A leucine on an exposed helix marked the centre of this site on polyamine aminopropyltransferase from Bacillota, with a phenylalanine one turn away. The binder was a nanobody. All structures and binding outcomes here were computed, and none was measured.

Target sequence: MIQTEEFGNMLLLDGMVMTTEKDEFVYHEMIVYVPLYTHPNPQKVLVVGGGDGGTIREVLKHPSVTNVVQVKIDEKVVEYSKQHLPNIASEYSNPRVELSVGDGFMHILNSEDEYDVILVDSTEPVGPAANLFTKGFYAGISKALKENSIFVAQTDNPWFKGDLIRDAIHDTKEIFPIARLYTCNIPTYPSGLWTFTLGAKTHDPLDVNVSRFFDLDTKNYTPELHKASFVLPKFV

Starting nanobody, numbered sequentially along the chain: QVQLVESGGGLVQPRGSLRLSCAASGFTSDILLFSWYRQAPGKEREMVSTIIIENGRPNYSDSVKGRFTISRDNAKNTVYLHMNSLKPEDTAVYYCNAISKKSSPWGQGTQVTVSS

Backbone model:
């Protein structure tokens, strides 16, 4: 944990920036609100990873959400985030949150027709997390999702991880009838440009009805930015 | 379009070993992942082990890690579950599951009974 003058406390994992207090809202709002406002009535949400609590915090702001399940292998990031990033980790004690210690890959394979939205807010695809970026896993996600439901996974930056992104979107297109790539700008992440891969069974994020948007107190997400985030640079 | 047939179940003594087989037929080229599940009487079905086709990586539930091994014979489209150090709590009907692009078929199940 590093304290900075411009970004506040900074969480690092193995020397890599995972979260800062100043810019974390960009990532957390975009991974959460794009799928939640695409889904007409998201009630049960699964978060794989997200140990800093920012994803949970933003999910709970959606008034339709009744249950959030978070699956983590290791509680240490949660403990450190509660201690050093309390504004990010503010919702871990919320009664709608169920924290499950375990392997997110195994949890998803053990689920069927259970979730309205699945958010894969994992670290880089190395070691155990490499399983979270396979076609078989995306098919497992499809099984774990209810009818008409949506998943999003963070898929890193296009400057250095172009192969991972191409494989993720290709594999998602083979499993889901709707597969889209969208981006956001996060100053402290490598290259500053970050991607998300979305798979949906029915509801296209490009066809959202703005009348379904709740007036949330957001810092980054707007209905206009939702749609604009799918406009990609040519090299992506 | 994919059919799965389990075999190899039976009665075994505690600390014994058994090998379950799951033979896949039909459009097996579409299979992305094989899993073994089990269901004990009065309990929900739980995942035991899985193997990802594209990278061959096995995964295990905590209850069987170190005791069970999943493997695959690509030439025969067959997945195995090698069960060692069996305990009475391993008694269940064991099901093979495959996940493909379009479906997630199940086998009929094979009974494993570990008796004292």
């Amino acid at each position: 944990m590093i304290q900075t003058e411009e970004f506040g406390n900074m969480l690092l994992l193995d020397g890599m920036v995972m979260t800062t207090e100043k810019d974390e809202f960009v990532y957390h709002e975009m991974i959460v609100y794009v799928p939640l406002y695409t889904h007409p009535n998201p009630q049960k949400v699964l978060v794989v990873g997200g140990g800093d609590g920012g994803t949970i915090r933003e999910v709970l702001k959606h008034p339709s959400v009744t249950n959030v399940v978070q699956v983590k292998i290791d509680e240490k990031v949660v403990e450190y985030s509660k201690q050093h990033l309390p504004n990010i980790a503010s919702e871990y004690s919320n009664p709608r949150v169920e924290l499950s210690v375990g392997d997110g890959f195994m949890h998803i394979l053990n689920s069927e027709d259970e979730y309205d939205v699945i958010l894969v807010d994992s670290t880089e695809p190395v070691g155990p997390a490499a399983n979270l970026f396979t076609k078989g896993f995306y098919a497992g996600i499809s099984k774990a999702l209810k009818e008409n439901s949506i998943f999003v996974a963070q898929t890193d930056n296009p400057w250095f991880k172009g192969d991972l992104i191409r494989d993720a979107i290709h594999d998602t297109k083979e499993i889901f009838p709707i597969a889209r790539l969208y981006t956001c700008n996060i100053p402290t992440y490598p290259s500053g440009l970050w991607t998300f891969t979305l798979g949906a069974k029915t509801h296209d994020p490009l066809d959202v009805n703005v009348s379904r948007f709740f007036d949330l107190d957001t810092k980054n997400y707007t209905p206009e930015l939702h749609k604009a985030s799918f406009v990609l640079p040519k090299f992506v | 379009q994919v059919q799965l047939v389990e075999s190899g179940g039976g009665l075994v003594q505690p600390r014994g070993s058994l090998r379950l087989s799951c033979a896949a037929s039909g459009f097996t080229s579409d299979i992305l992942l094989f899993s073994w599940y089990r269901q004990a009487p009065g309990k929900e079905r739980e995942m035991v082990s899985t193997i990802i086709i594209e990278n061959g990586r096995p995964n295990y539930s905590d209850s069987v890690k170190g005791r069970f091994t999943i493997s695959r014979d690509n030439a025969k489209n067959t997945v195995y579950l090698h069960m060692n150090s069996l305990k009475p709590e391993d008694t269940a009907v064991y099901y093979c599951n495959a996940i493909s692009k379009k479906s997630s078929p199940w086998g009929q199940g094979t009974q494993v009974t570990v008796s004292s």

That leucine, target Leu109, was surrounded by binder Leu33, Tyr37, Met47 and Thr50. The nanobody's CDR2 loop covered target Phe105, Asn131 and Thr134, while CDR1 and CDR3 lay along the target helix from Lys135 to Lys143. Each variant carried binder edits to the parent sequence, the best design at that point.

The thing to know about Leu32 to Gly with Thr50 to Gly is that it greatly weakened the predicted interaction. Leu32 had rested against target Lys135 and Gly136, and Thr50 against Phe105 and Leu109. The variant could not be placed reliably, perhaps because the glycines removed support on both helices.

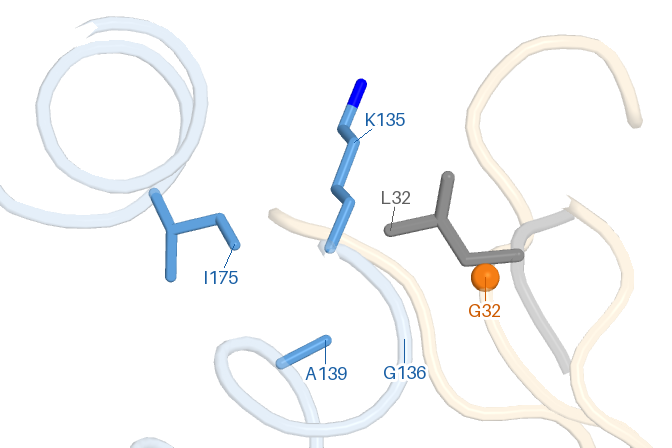
Leu32 to Gly, with the old side chain gray, the new residue orange, and target Lys135, Gly136, Ala139 and Ile175 blue. In every panel, a dashed line is a polar contact in that particular model; some don't hold up in repeat predictions, and the text doesn't count them.

With Leu33 to Tyr and Ile52 to Leu, predicted affinity decreased. Tyr33 still met target Leu109 and Gly136, but Leu52 lost target Asn131, and binder Ile99 lost target Ala139. The larger ring may have disturbed the fit nearby.

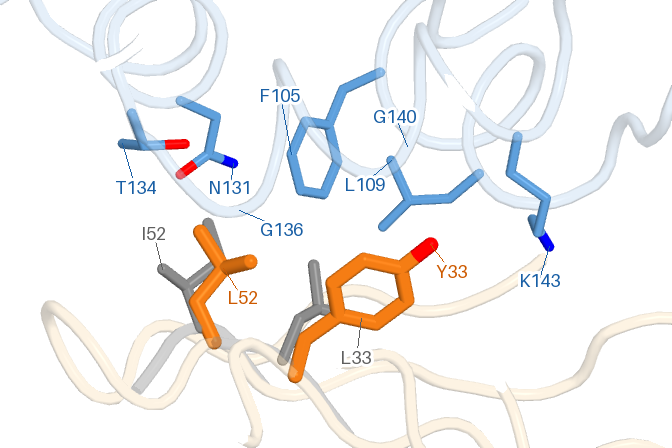
Leu33 to Tyr and Ile52 to Leu beside target Phe105, Leu109, Asn131 and Gly136.

The variant with Pro58 to Lys and Lys101 to Ala was predicted to bind better than the parent sequence, and both edits were carried forward. Position 58 made no lasting target contact either way. Lys101 had formed a salt bridge with target Glu174 and touched Ile175, but sat near the positive Lys135. Alanine only grazed Glu174 and Ile175, so relief of repulsion may have outweighed the lost bridge.

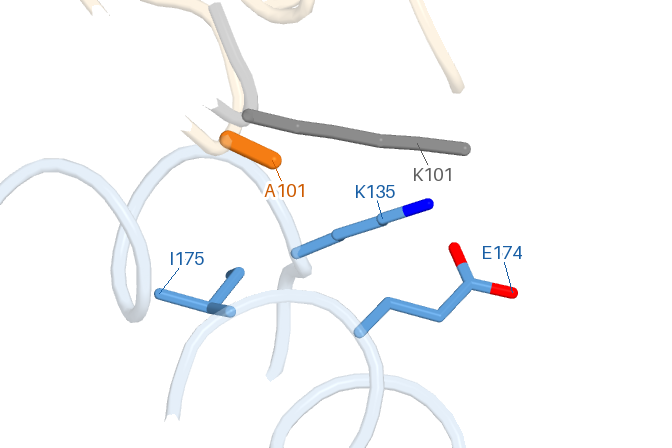
Lys101 to Ala near target Lys135, Glu174 and Ile175.

Introduced together, Leu33 to Arg and Asn59 to Arg compromised the modelled affinity. The nanobody settled differently, with Arg33 bonding to the backbone of target Leu109 and pairing with Glu112. Position 59 traded target Phe105, Met106 and Asn131 for a hydrogen bond to the Asn110 backbone. These polar links apparently did not repay the loss of the original fit.

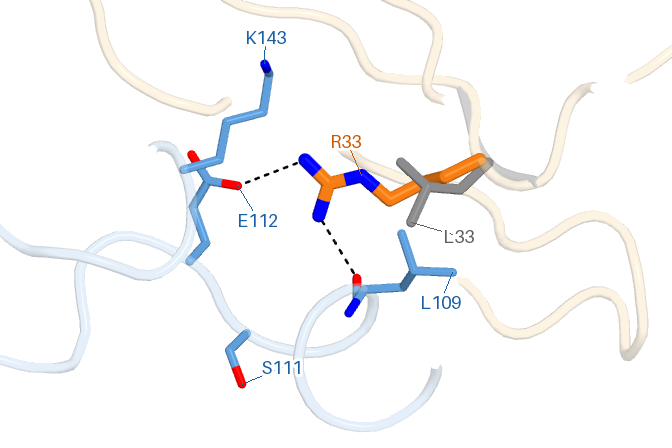
Leu33 to Arg near target Leu109 and Glu112, with the old binder laid onto the new pose.

The computed affinity conferred by Leu33 to Val and Ile52 to Asp trailed that of the parent sequence. Here too the pose changed. Val33 left target Leu109 for Lys135, and Asp52 left target Phe105, Asn131 and Thr134 for a salt bridge with Lys135, close to the negative Asp171. Giving up those hydrophobic contacts was a plausible cost.

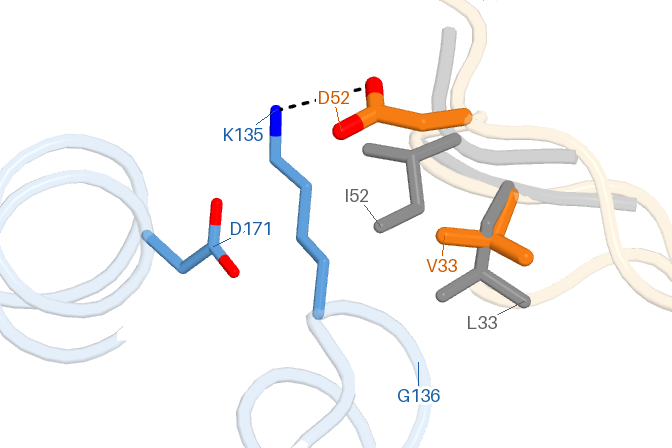
Leu33 to Val and Ile52 to Asp near target Lys135, Gly136 and Asp171, with the old binder laid onto the new pose.

Leu33 to Phe with Arg57 to Ala sharply weakened the predicted interaction. Phe33 kept the leucine's partners, but Ala57 lost the hydrogen bond to the backbone of target Gly127 and scarcely reached Asn131. Binder Asn55 replaced Asn59 in bonding to target Asn131, while binder Ile52 and Ile99 lost target Thr134 and Ala139, respectively. Either edit could have loosened the interface.

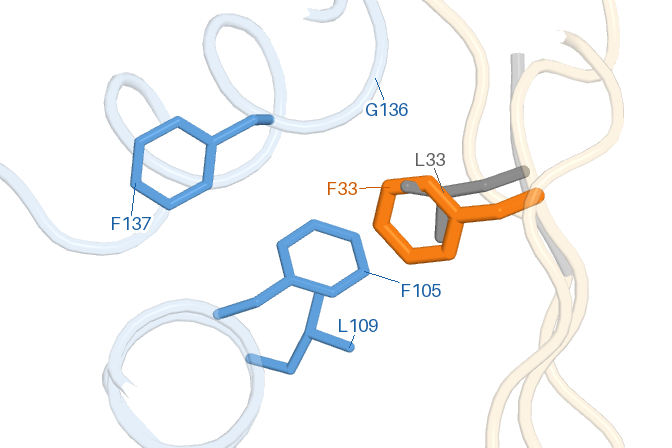
Leu33 to Phe among target Phe105, Leu109, Gly136 and Phe137.

For Ile99 to Ser with Ser100 to Gly, expected affinity decreased. Ile99 had leaned on target Ala139 and Lys143, whereas the small, polar serine held no stable contact. Position 100 only brushed target Ala139 in either form, making the lost isoleucine the likelier cause.

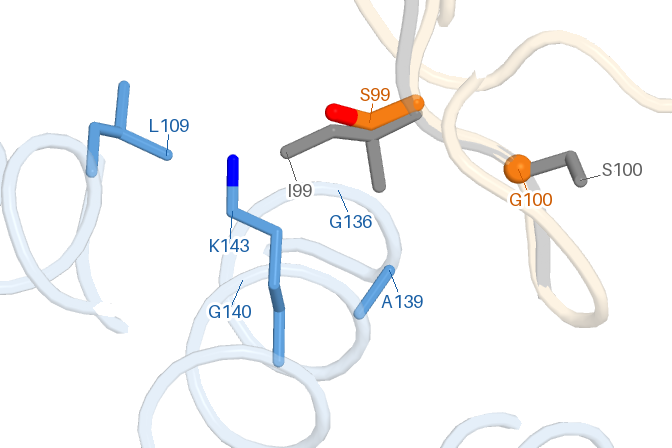
Ile99 to Ser and Ser100 to Gly facing target Ala139, Gly140 and Lys143.

Set against the parent sequence, the variant with Leu32 to Phe and Lys102 to Tyr was predicted to bind worse. Phe32 added target Ala139 and Ile175 to the leucine's contacts, but binder Ile99 lost target Lys143. Tyr102 gave up the lysine's faint contact with target Glu174 and Ile175. The ring's wider reach may have come at CDR3's expense.

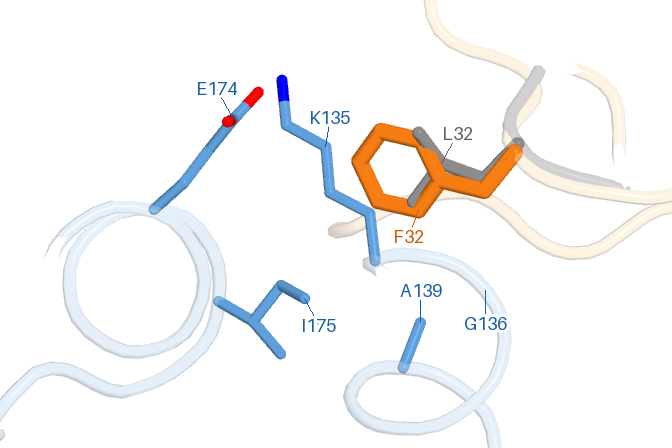
Leu32 to Phe beside target Lys135, Gly136, Ala139 and Ile175.

Introduced into the binder, Ile52 to Leu and Ile99 to Val roughly conserved the predicted affinity, and the parent sequence stayed. Leu52 kept target Phe105 while exchanging Asn131 and Thr134 for Gly136, whose backbone gained a hydrogen bond from binder Glu54. Val99 kept target Ala139 but not Lys143. These conservative changes seemed to balance out.

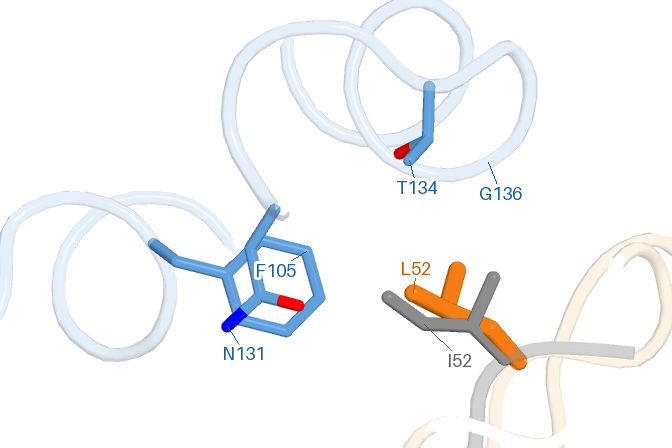
Ile52 to Leu among target Phe105, Asn131, Thr134 and Gly136.

The modelled affinity conferred by Leu32 to Ile and Glu54 to Arg fell far behind that of the parent sequence. Leu32 had covered target Lys135 and Gly136, and Glu54 had touched target Thr134 and bonded to the Lys135 backbone. Arginine probably could not replace that bond and may have repelled the lysine, but no dependable structure of the complex emerged to show it.

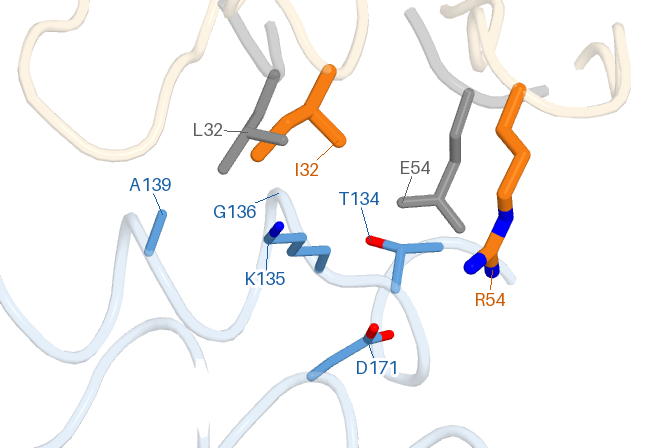
Leu32 to Ile and Glu54 to Arg with target Thr134, Lys135, Gly136 and Asp171.

The thing to know about Arg57 to Tyr with Ser100 to Leu is that it strengthened the predicted interaction, and both edits joined the parent sequence. Tyr57 exchanged the bond to target Gly127 for one to Asp103 and laid its ring against Phe105 and Asn131. Binder Asn59 also bonded to Asp103, and target Phe105 now met binder Leu33 instead of Thr50 and Asn59. Leu100 remained marginal, suggesting that the tyrosine mattered more, though it was never tested alone.

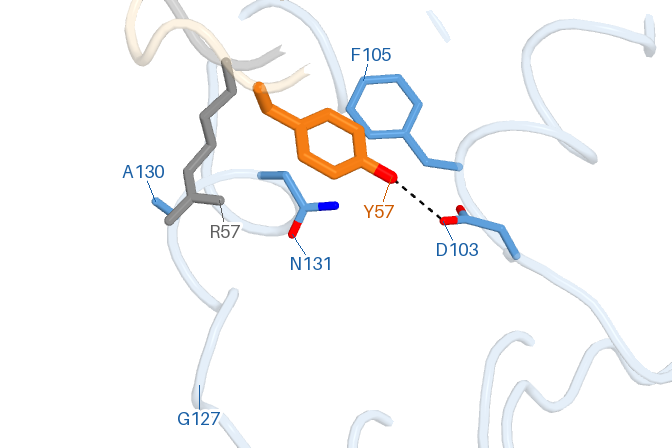
Arg57 to Tyr near target Asp103, Phe105, Gly127 and Asn131.

When Leu33 to Val and Ile52 to Asp were made in this parent sequence, predicted affinity increased, and both were kept. Val33 released target Phe105 but held Leu109 and Gly136. Asp52 stayed against target Phe105 and traded Asn131 for a hydrogen bond to Thr134. The same pair had earlier shifted the pose and lost ground, so Tyr57 may now have anchored CDR2 where the aspartate could be useful.

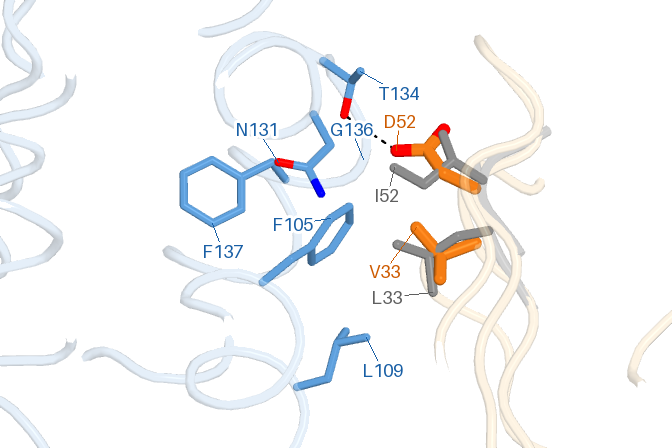
Leu33 to Val and Ile52 to Asp among target Phe105, Leu109, Thr134 and Gly136.

The variant with Tyr57 to Phe and Ile99 to Tyr was judged far worse than the parent sequence in computed binding. Without its hydroxyl, residue 57 lost the bond to target Asp103 and also came away from Phe105. Tyr99 left target Ala139 for Leu109, Gly140 and Lys143, bonding to the Leu109 backbone. The missing hydroxyl, the added bulk or both could have been responsible.

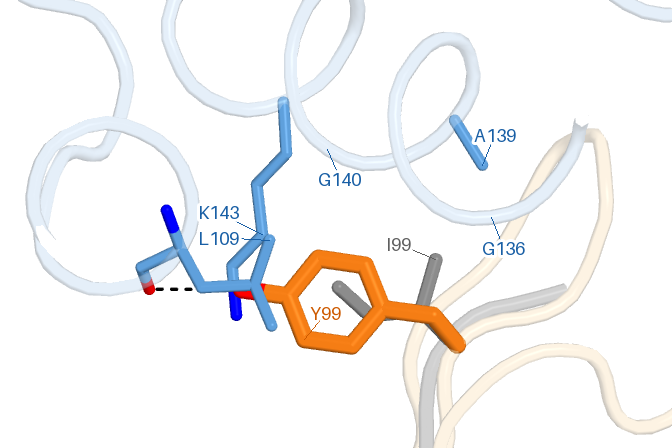
Ile99 to Tyr beside target Leu109, Ala139, Gly140 and Lys143.

Introduced together, Ser35 to Glu and Glu54 to Met severely compromised the expected affinity. Position 35 went from skimming target Leu109 to a salt bridge with Lys143. Met54 still touched target Thr134 but lost the Lys135 backbone bond, and the backbone of binder Met47 lost its bond to target Asn110. Those hydrogen bonds may have been worth more than the new charge pair.

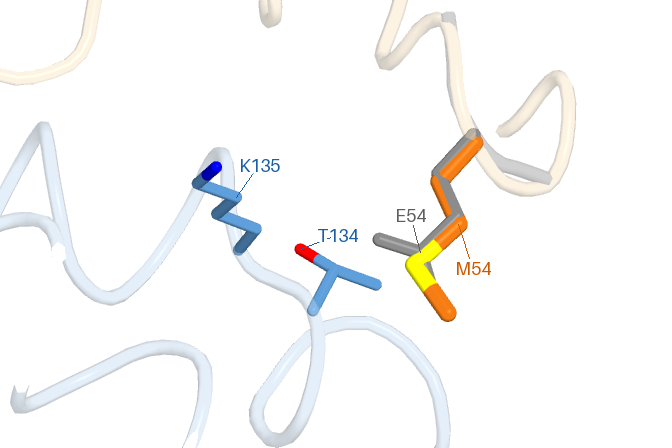
Glu54 to Met beside target Thr134 and Lys135.

The predicted affinity conferred by Asp52 to Phe and Glu54 to Asn trailed that of the parent sequence by a wide margin. Phe52 touched target Phe105 and Gly136 but could not bond to Thr134, and the shorter Asn54 lost the bond to the target Lys135 backbone. New contacts elsewhere, with target Asn131 and Lys143, evidently did not compensate.

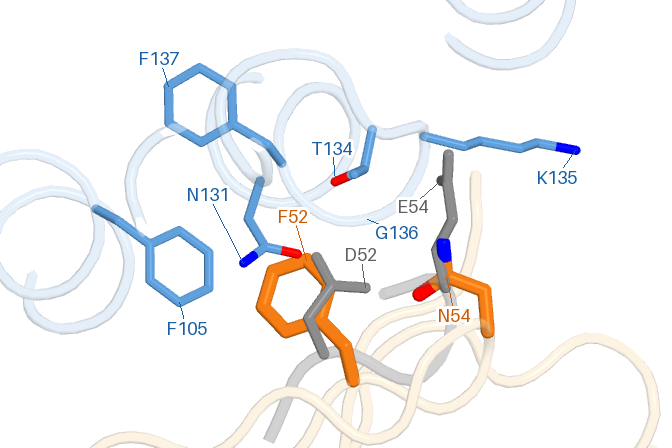
Asp52 to Phe and Glu54 to Asn near target Phe105, Thr134, Lys135 and Gly136.

The best design combined Leu33 to Val, Ile52 to Asp, Arg57 to Tyr, Pro58 to Lys, Ser100 to Leu and Lys101 to Ala. It was predicted to bind far better than the starting nanobody, with a confidently modelled interface.

Final sequence: QVQLVESGGGLVQPRGSLRLSCAASGFTSDILVFSWYRQAPGKEREMVSTIDIENGYKNYSDSVKGRFTISRDNAKNTVYLHMNSLKPEDTAVYYCNAILAKSSPWGQGTQVTVSS

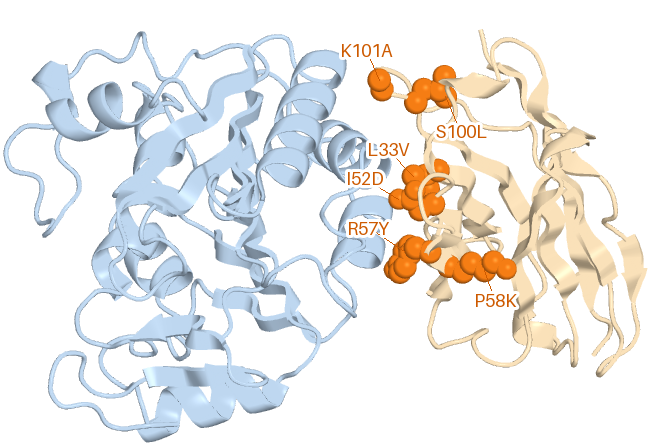
The whole final complex, with the target pale blue, the binder pale orange and the side chains that differ from the start as orange spheres.

Overall, the predictions favored modest side chains around target Leu109, supplied by binder Val33, Met47 and Thr50, with binder Tyr37 and Met47 making hydrogen bonds to that helix. They also favored binder Leu32 over target Lys135 and Gly136, and isoleucine or valine at binder position 99 against target Ala139. In CDR2 they favored well-placed hydrogen bonds: Tyr57 and Asn59 to target Asp103, Glu54 to the target Lys135 backbone, and Asp52 to target Thr134, the last only once Tyr57 and Leu100 were present. A small, neutral residue suited binder position 101.

Because edits always came in pairs, these preferences remain inferences. Predicted binding suffered in variants with aromatic rings at binder positions 32, 33 or 99, with arginines at 33 and 59, or with well-seated nonpolar side chains cut back to glycine or serine. It fell steeply in every variant that replaced binder Glu54.